A histidine sits almost at the tip of the target's chain, where a helix begins, and that helix joins a strand from the far end of the sequence to form the site studied here. The target is the hydrogenase maturation factor HypA from Bacillota, and the binder is a nanobody of 119 residues.

Target sequence: MHELAIMQSVVNVCEREAKSRGFRRVESITLSVGAVSGIVPECLYDFFPTAAKGSVAEGARLVTHTIPASIDCPDCGYSGEISGTECPRCGGWGYKLRQGREFYIESLEVE

Starting nanobody: QVQLVESGGGLVQAGGSLRLSCAASGSIDSIIVMGWYRQAPGKQRELVAAIFDNGLTEYADSVKGRFTISRDNAKNTVYLQMNSLKPGDTAVYYCNLELFRGFSLEDYWGQGTQVTVSS

In silico complex, binder last:
């Protein structure tokens, strides 16, 4: 449900850009998806054909890139990626998330 | 920017009702969803109810049939009608709004409103 609503909004952005810039079709959409955003890329692929039907984005190739989760740990000074819930250097969890919650349209390929 | 203002929380006896409101103001363009989350002490924040721009709704299993989410689009306000309240519904309730700003998804949170259900 949430991923369908997101893809509907992505298609709406494509339609707005087509009207503003004068292109008629989107060939591909590249999305950047944070690893800890809660957005599941497989659901985006599943919902995209439904969301894009009848739009400038219909039939476009959907590509997702994962934004890895990374932290700044003030306790031990670690700065880097994280795959679990604890700082990989000190085992703490009082760190600050530097990236990994984002979602954005990275690029559109148009004709 | 966007500001969210919650109201309607308070103390109520089990079996009672409350209605929460959340008014959104500021630069609001492409709303994806508005909703309510709750967090009890020592627990993780959990989704309670959401209403999508297309009118579809989602509910946590624990509140289905008791809570109803609704939206007044003219006022950019979302409501949560909470009936048949149980002590287990005691939590801070947070309003949430997700939207696209340009090419990026953004979300905003209210300050929270306390709901306390006495047995």
């Amino acid at each position: 449900m949430h991923e369908l609503a997101i893809m509907q909004s992505v298609v709406n952005v494509c339609e707005r850009e087509a009207k503003s810039r004068g292109f008629r079709r989107v060939e591909s959409i590249t999305l950047s998806v944070g690893a800890v955003s809660g957005i599941v890329p497989e659901c985006l692929y599943d919902f995209f054909p439904t969301a894009a039907k009848g739009s400038v984005a219909e039939g476009a190739r959907l590509v997702t890139h994962t934004i890895p989760a990374s932290i700044d740990c003030p306790d031990c000074g670690y700065s880097g990626e994280i795959s679990g819930t604890e700082c990989p250097r000190c085992g703490g969890w009082g760190y600050k998330l530097r990236q990994g919650r984002e979602f954005y349209i990275e690029s559109l390929e148009v004709e | 920017q966007v500001q969210l203002v919650e109201s309607g929380g308070g103390l109520v006896q089990a079996g009672g009702s409350l209605r929460l409101s959340c008014a959104a103001s500021g630069s609001i363009d492409s709303i994806i969803v508005m909703g309510w989350y709750r967090q009890a002490p020592g627990k993780q924040r959990e989704l309670v109810a959401a209403i999508f721009d297309n009118g579809l709704t989602e509910y946590a299993d624990s509140v289905k049939g008791r809570f109803t989410i609704s939206r007044d689009n003219a006022k950019n306000t979302v409501y949560l009608q909470m009936n048949s309240l149980k002590p287990g519904d005691t939590a801070v309730y947070y309003c949430n709004l997700e939207l696209f700003r340009g090419f990026s998804l953004e979300d905003y949170w209210g300050q929270g409103t306390q709901v306390t259900v006495s047995s």

Positions are numbered sequentially along each chain, without an antibody numbering scheme. Every structure and outcome here is a computed view of the interface, and none is a laboratory measurement.

At the start, the binder's CDR1 and CDR2 cover the beginning of the target's helix, while CDR3 reaches across the helix and pairs with the strand. Each mutant is built from, and compared with, the best design so far, called the incumbent.

The first mutant combines I to F at position 32 in CDR1 with F to M at position 52 in CDR2, and the modelled interface deteriorates. The binder's I32 rests against the target's A5 and S9, whereas F32 finds no lasting partner. M52 gives up the ring's contacts with the target's M1, H2 and A5 and meets Q8 instead. New contacts from the binder's I31 apparently do not compensate.

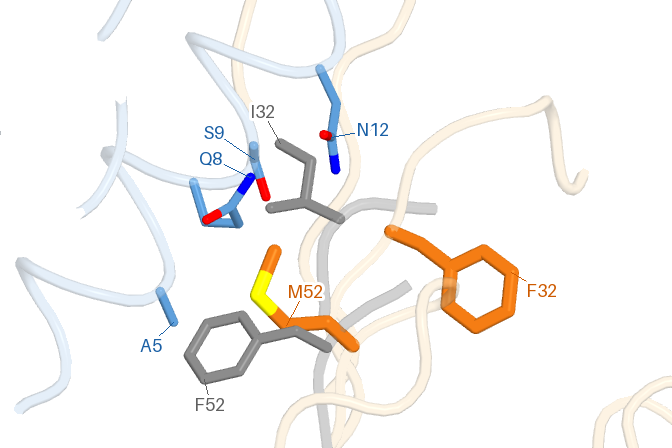
I to F at position 32 and F to M at position 52, with the old binder laid onto the new pose, old side chains in gray, new ones in orange and target A5, Q8, S9 and N12 in blue. The close-ups each come from a single predicted structure, whose polar contacts are dashed; the text follows the consensus of the predictions, so the two can differ.

I to T at position 32, together with F to G at position 103 and L to I at position 105 in CDR3, is predicted to be severely damaging. The mutant cannot be placed reliably on the target. In the incumbent, binder F103 lies against target V13, E17 and I105, and binder positions 103 and 105 make backbone hydrogen bonds with target I105 and F103, respectively. Glycine removes the ring and may loosen this pairing, though no single substitution can be blamed.

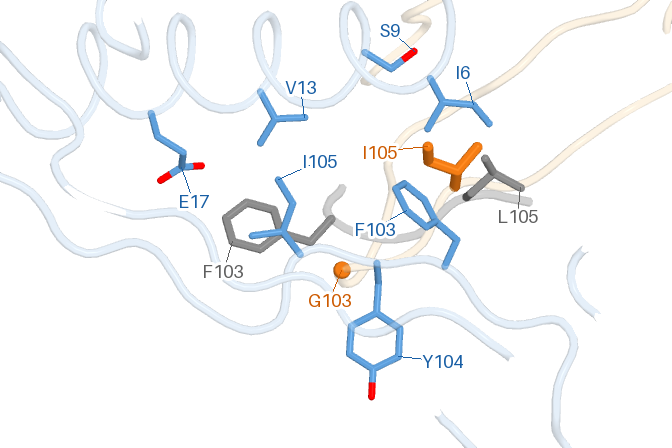
F to G at position 103 and L to I at position 105, with target V13, E17, F103 and I105.

On its own, I to N at position 32 is predicted to be tolerated, with no clear change. The contacts with target A5 and S9 disappear and the pose shifts: binder F52 leaves target H2, while binder I31 settles against S9, N12 and V13. The neighbouring isoleucine seems able to stand in, so the incumbent's I32 looks dispensable, although it stays.

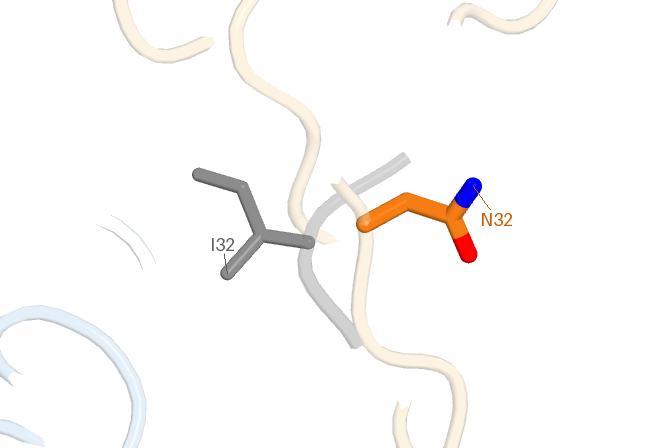
I to N at position 32, with the old binder laid onto the new pose and no target residue near enough to draw.

With I to F at position 32, plus G to H at position 102 and S to F at position 104 in CDR3, predicted binding is weaker. F32 again lacks a partner, H102 only grazes target V13, and F104 turns a glancing contact with target Y104 into a firmer one. Binder E58 gains contact with target H2, but binder E98 loses its hydrogen bond to that histidine, which may be the greater cost.

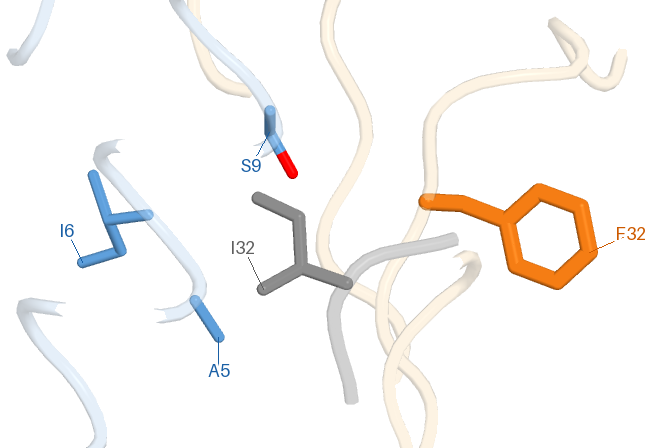
I to F at position 32, with target A5, I6 and S9.

E to H at position 98 in CDR3 is expected to give a weaker binder. The glutamate lies against target H2 and hydrogen bonds to it, while the replacement holds no contact. Since this substitution comes alone, it suggests that the target's histidine is well served by a carboxylate with the reach of glutamate.

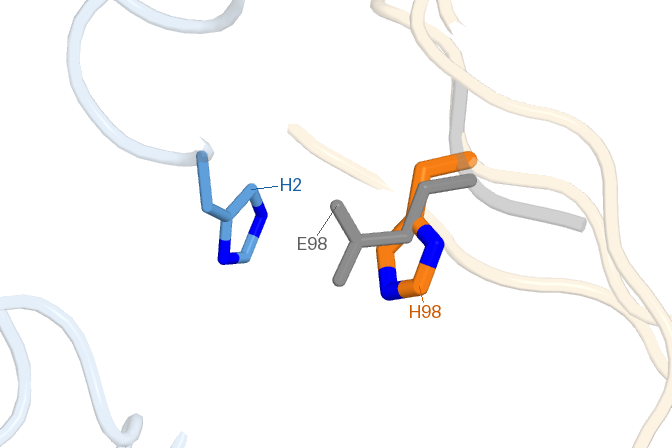
E to H at position 98, with target H2.

The modelled interface deteriorates sharply with N to G at position 54 in CDR2 and F to E at position 103. The binder's N54 has only a faint contact with target Q8 to lose. E103 keeps the backbone bond to target I105, but leaves V13 and brings a negative charge close to E17. Repulsion and lost hydrophobic cover are the likely explanation.

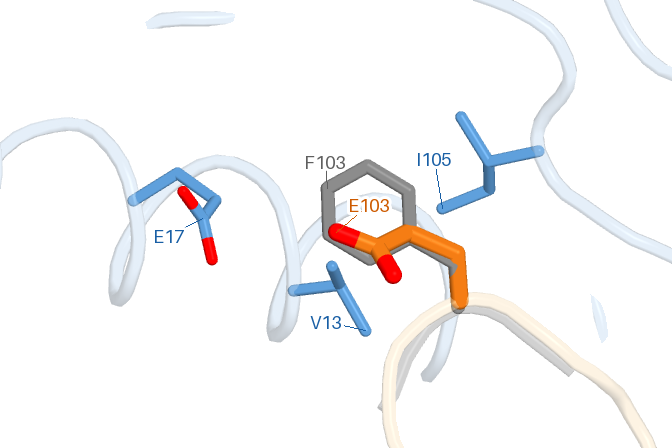
F to E at position 103, with target V13, E17 and I105.

Pairing I to Y at position 32 with E to T at position 58 in CDR2 is predicted to be damaging. Y32 loses target A5 and S9, T58 loses M1, and in the shifted pose binder F52 leaves H2. Binder D29 gains a salt bridge to target R16, and I31 meets N12 and V13, but these seem a poor exchange for the hold on the target's tip.

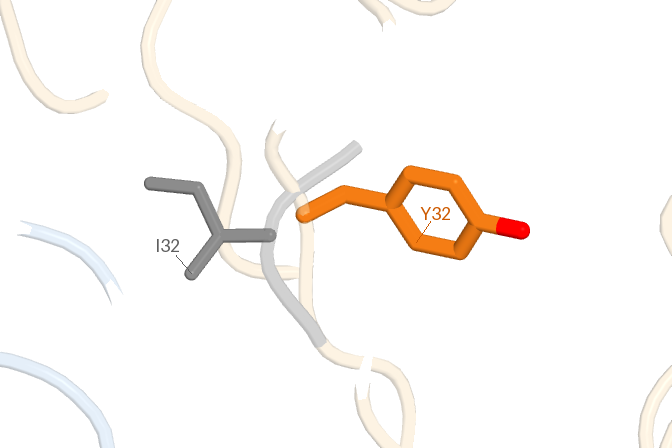
I to Y at position 32, with the old binder laid onto the new pose and no target residue near enough to draw.

F to D at position 100 in CDR3 makes predicted binding far weaker, and no dependable pose emerges. The incumbent's ring lies between helix and strand, against target S9, V10 and F103. An aspartate there would probably have to bury its charge in a largely nonpolar groove.

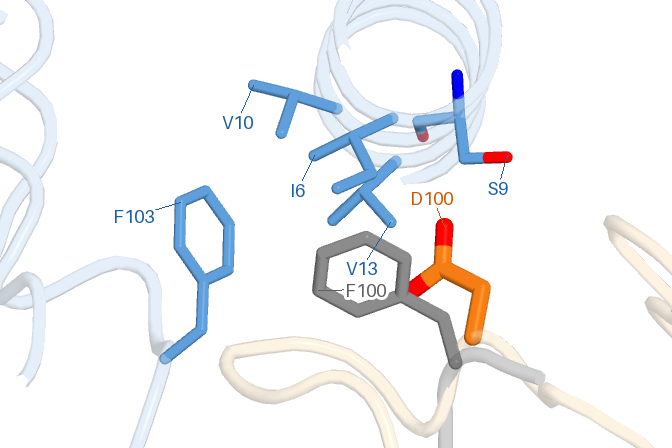
F to D at position 100, laid onto the earlier design's pose, with target I6, S9, V10, V13 and F103.

A mutant with I to R at position 32, F to L at position 52 and L to G at position 56 in CDR2 is expected to be a much weaker binder. R32 touches target A5 and I6, but L52 retains only A5, and G56 cannot reach M1 as leucine does. Binder E98 also loses its hydrogen bond to H2. Uncovering the target's first residues plausibly accounts for much of the loss.

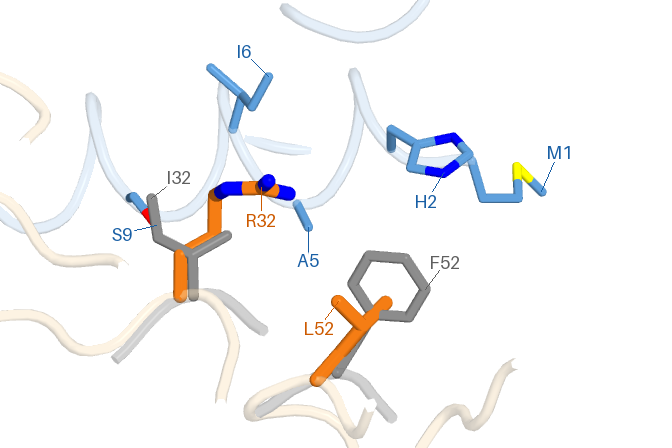
I to R at position 32 and F to L at position 52, with target M1, H2, A5, I6 and S9.

F to V at position 100 leaves predicted binding essentially unchanged, so the incumbent stays. The small valine only brushes target S9, V13 and R16, and binder F52 slips off H2. Meanwhile target R16 gains a salt bridge from binder D29 and a hydrogen bond from the backbone of G102. These may offset the lost packing, and unlike aspartate, valine brings no charge into the groove.

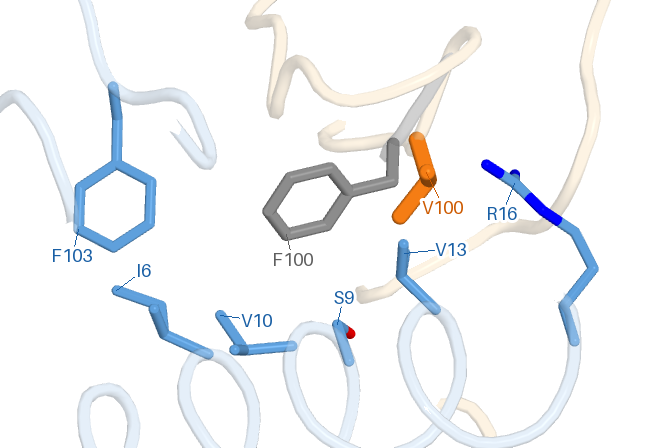
F to V at position 100, with target S9, V10, V13, R16 and F103.

Predicted binding is weaker after E to W at position 58. The glutamate touches target M1, but the tryptophan makes no persistent contact, and binder F52 loses H2. The bulky ring may disturb how CDR2 sits over the target's tip.

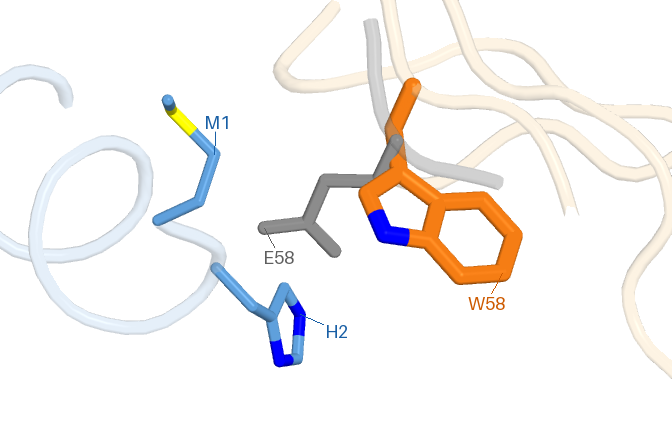
E to W at position 58, with target M1 and H2.

E to K at position 98 with F to L at position 103 is predicted to be damaging. Lysine, like histidine before it, fails to engage target H2. L103 keeps the backbone bond and the contacts with target E17 and I105, but no longer reaches V13. Either loss could contribute.

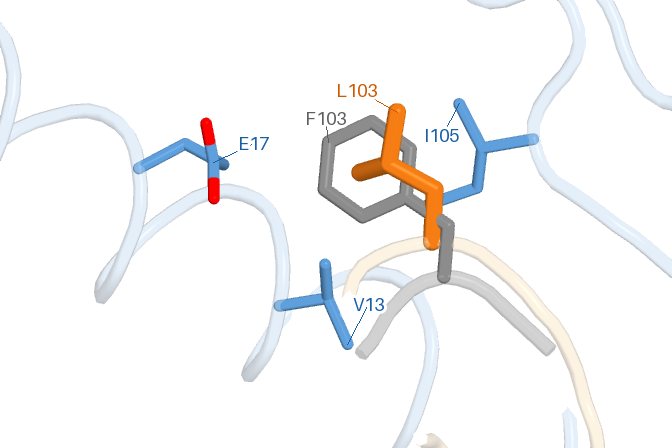
F to L at position 103, with target V13, E17 and I105.

With F to M at position 100, the modelled interface improves. The side chain trades target S9, V10 and F103 for V13 and I105, still spanning helix and strand. Methionine is nonpolar, longer than valine and more flexible than a ring, so it may follow the groove more closely. This mutant becomes the incumbent.

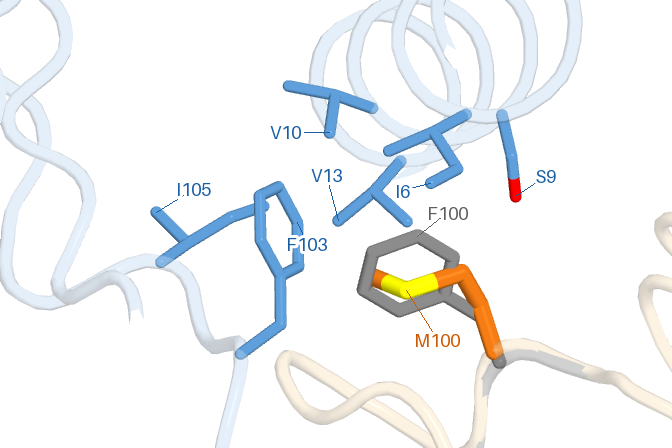
F to M at position 100, with target S9, V10, V13, F103 and I105.

S to N at position 30 in CDR1, combined with F to Y at position 52, is predicted to be advantageous. The serine hydrogen bonds to target R16, whereas the asparagine lies against S9 and bonds to its backbone, its side chain and N12. An amide can both donate and accept, which suits this polar stretch of helix. Y52 preserves the contacts with target M1, H2 and A5. Binder D29 now pairs with R16, and M100 adds target S9 and F103. The contacts point toward N30, but neither substitution is tested alone, and both are carried forward.

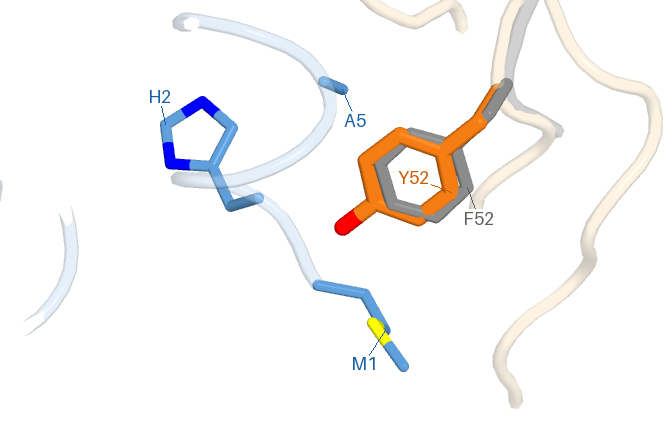
F to Y at position 52, with target M1, H2 and A5.

D to S at position 53 in CDR2, F to W at position 103 and S to R at position 104 together make predicted binding stronger. W103 keeps the old contacts and backbone bond, extends to target S107 and L108, and hydrogen bonds to E17, as an indole NH can and a phenyl ring cannot. R104 lies along target Y104, which serine scarcely reaches. S53 lightly meets target A5 and Q8, where aspartate has no partner. The credit cannot be divided, and all three enter the incumbent.

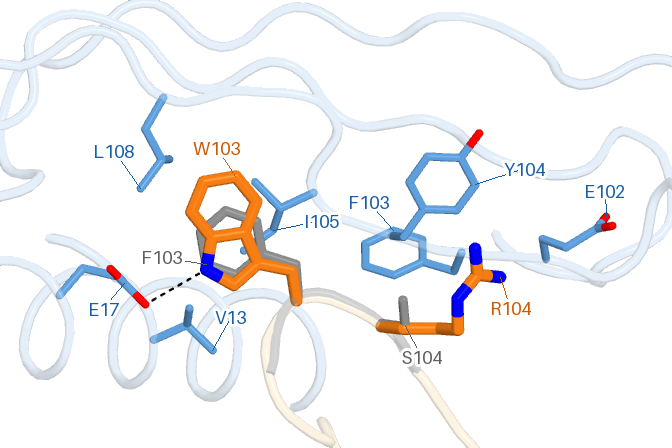
F to W at position 103 and S to R at position 104, with target V13, E17, Y104, I105 and L108.

The modelled interface deteriorates greatly with D to N at position 29 in CDR1, I to P at position 32 and L to I at position 105. Neutral N29 loses the salt bridge to target R16. P32 keeps A5 but drops I6 and S9, and binder N30 comes away from S9, perhaps because proline reshapes the loop. Binder I105 matches leucine's contacts with target I6 and F103, and M100 even gains V10, so the trouble appears to lie in CDR1.

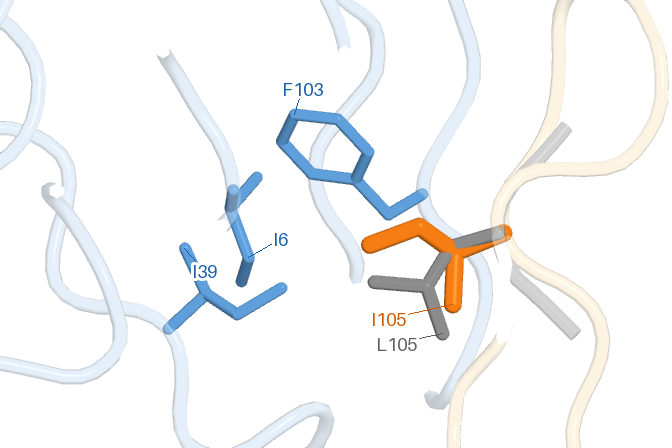
L to I at position 105, with target I6, I39 and F103.

N to A at position 54, M to V at position 100 and L to I at position 105 yield what is expected to be a weaker binder. A54 loses slight contacts with target L4 and Q8, and binder I105 again keeps leucine's partners. V100 merely skims target S9 and V13 and misses the strand. Although binder E98 sits more snugly against H2, D29 loses its salt bridge and N30 its hydrogen bonds to S9. Valine may be level with phenylalanine yet fall short of methionine, though the accompanying substitutions leave this uncertain.

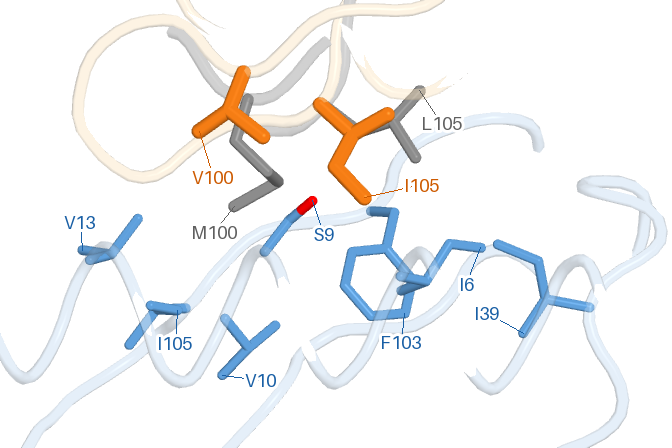
M to V at position 100 and L to I at position 105, with target I6, S9, V13, F103 and I105.

The best design overall therefore carries N30, Y52, S53, M100, W103 and R104. Its interface is modelled with confidence, and its predicted binding is far stronger than that of the starting nanobody.

Final nanobody: QVQLVESGGGLVQAGGSLRLSCAASGSIDNIIVMGWYRQAPGKQRELVAAIYSNGLTEYADSVKGRFTISRDNAKNTVYLQMNSLKPGDTAVYYCNLELMRGWRLEDYWGQGTQVTVSS

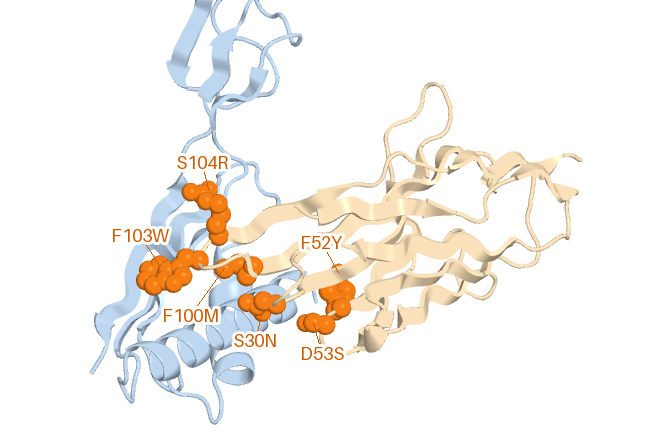
The whole final complex, with the target in pale blue, the binder in pale orange and the side chains that differ from the start as orange spheres.

Against this target, the predictions favor a binder that covers the helix and pairs with the strand. At the target's tip, they favor an aromatic ring at binder position 52 over M1, H2 and A5, leucine at 56 against M1, and glutamate at 98 to hydrogen bond with H2. Along the helix, the best design uses aspartate at 29 opposite R16, an amide at 30 for S9 and N12, and isoleucine at 32, a position that can also accept asparagine.

The groove between helix and strand prefers a flexible nonpolar side chain at binder position 100, with methionine the best tried. Position 103 appears to suit a large aromatic that covers target V13 and I105 and can donate a hydrogen bond to E17. Backbone pairing through binder positions 103 and 105 holds the strand, supported by R104 against target Y104 and L105 against target I6 and F103.

The predictions disfavor aspartate at binder position 100, histidine at 98 and tryptophan at 58. With less certainty, because these appear only alongside other substitutions, they also disfavor glutamate or glycine at 103, lysine at 98, an aromatic ring or proline at 32, and smaller side chains at 52 and 56.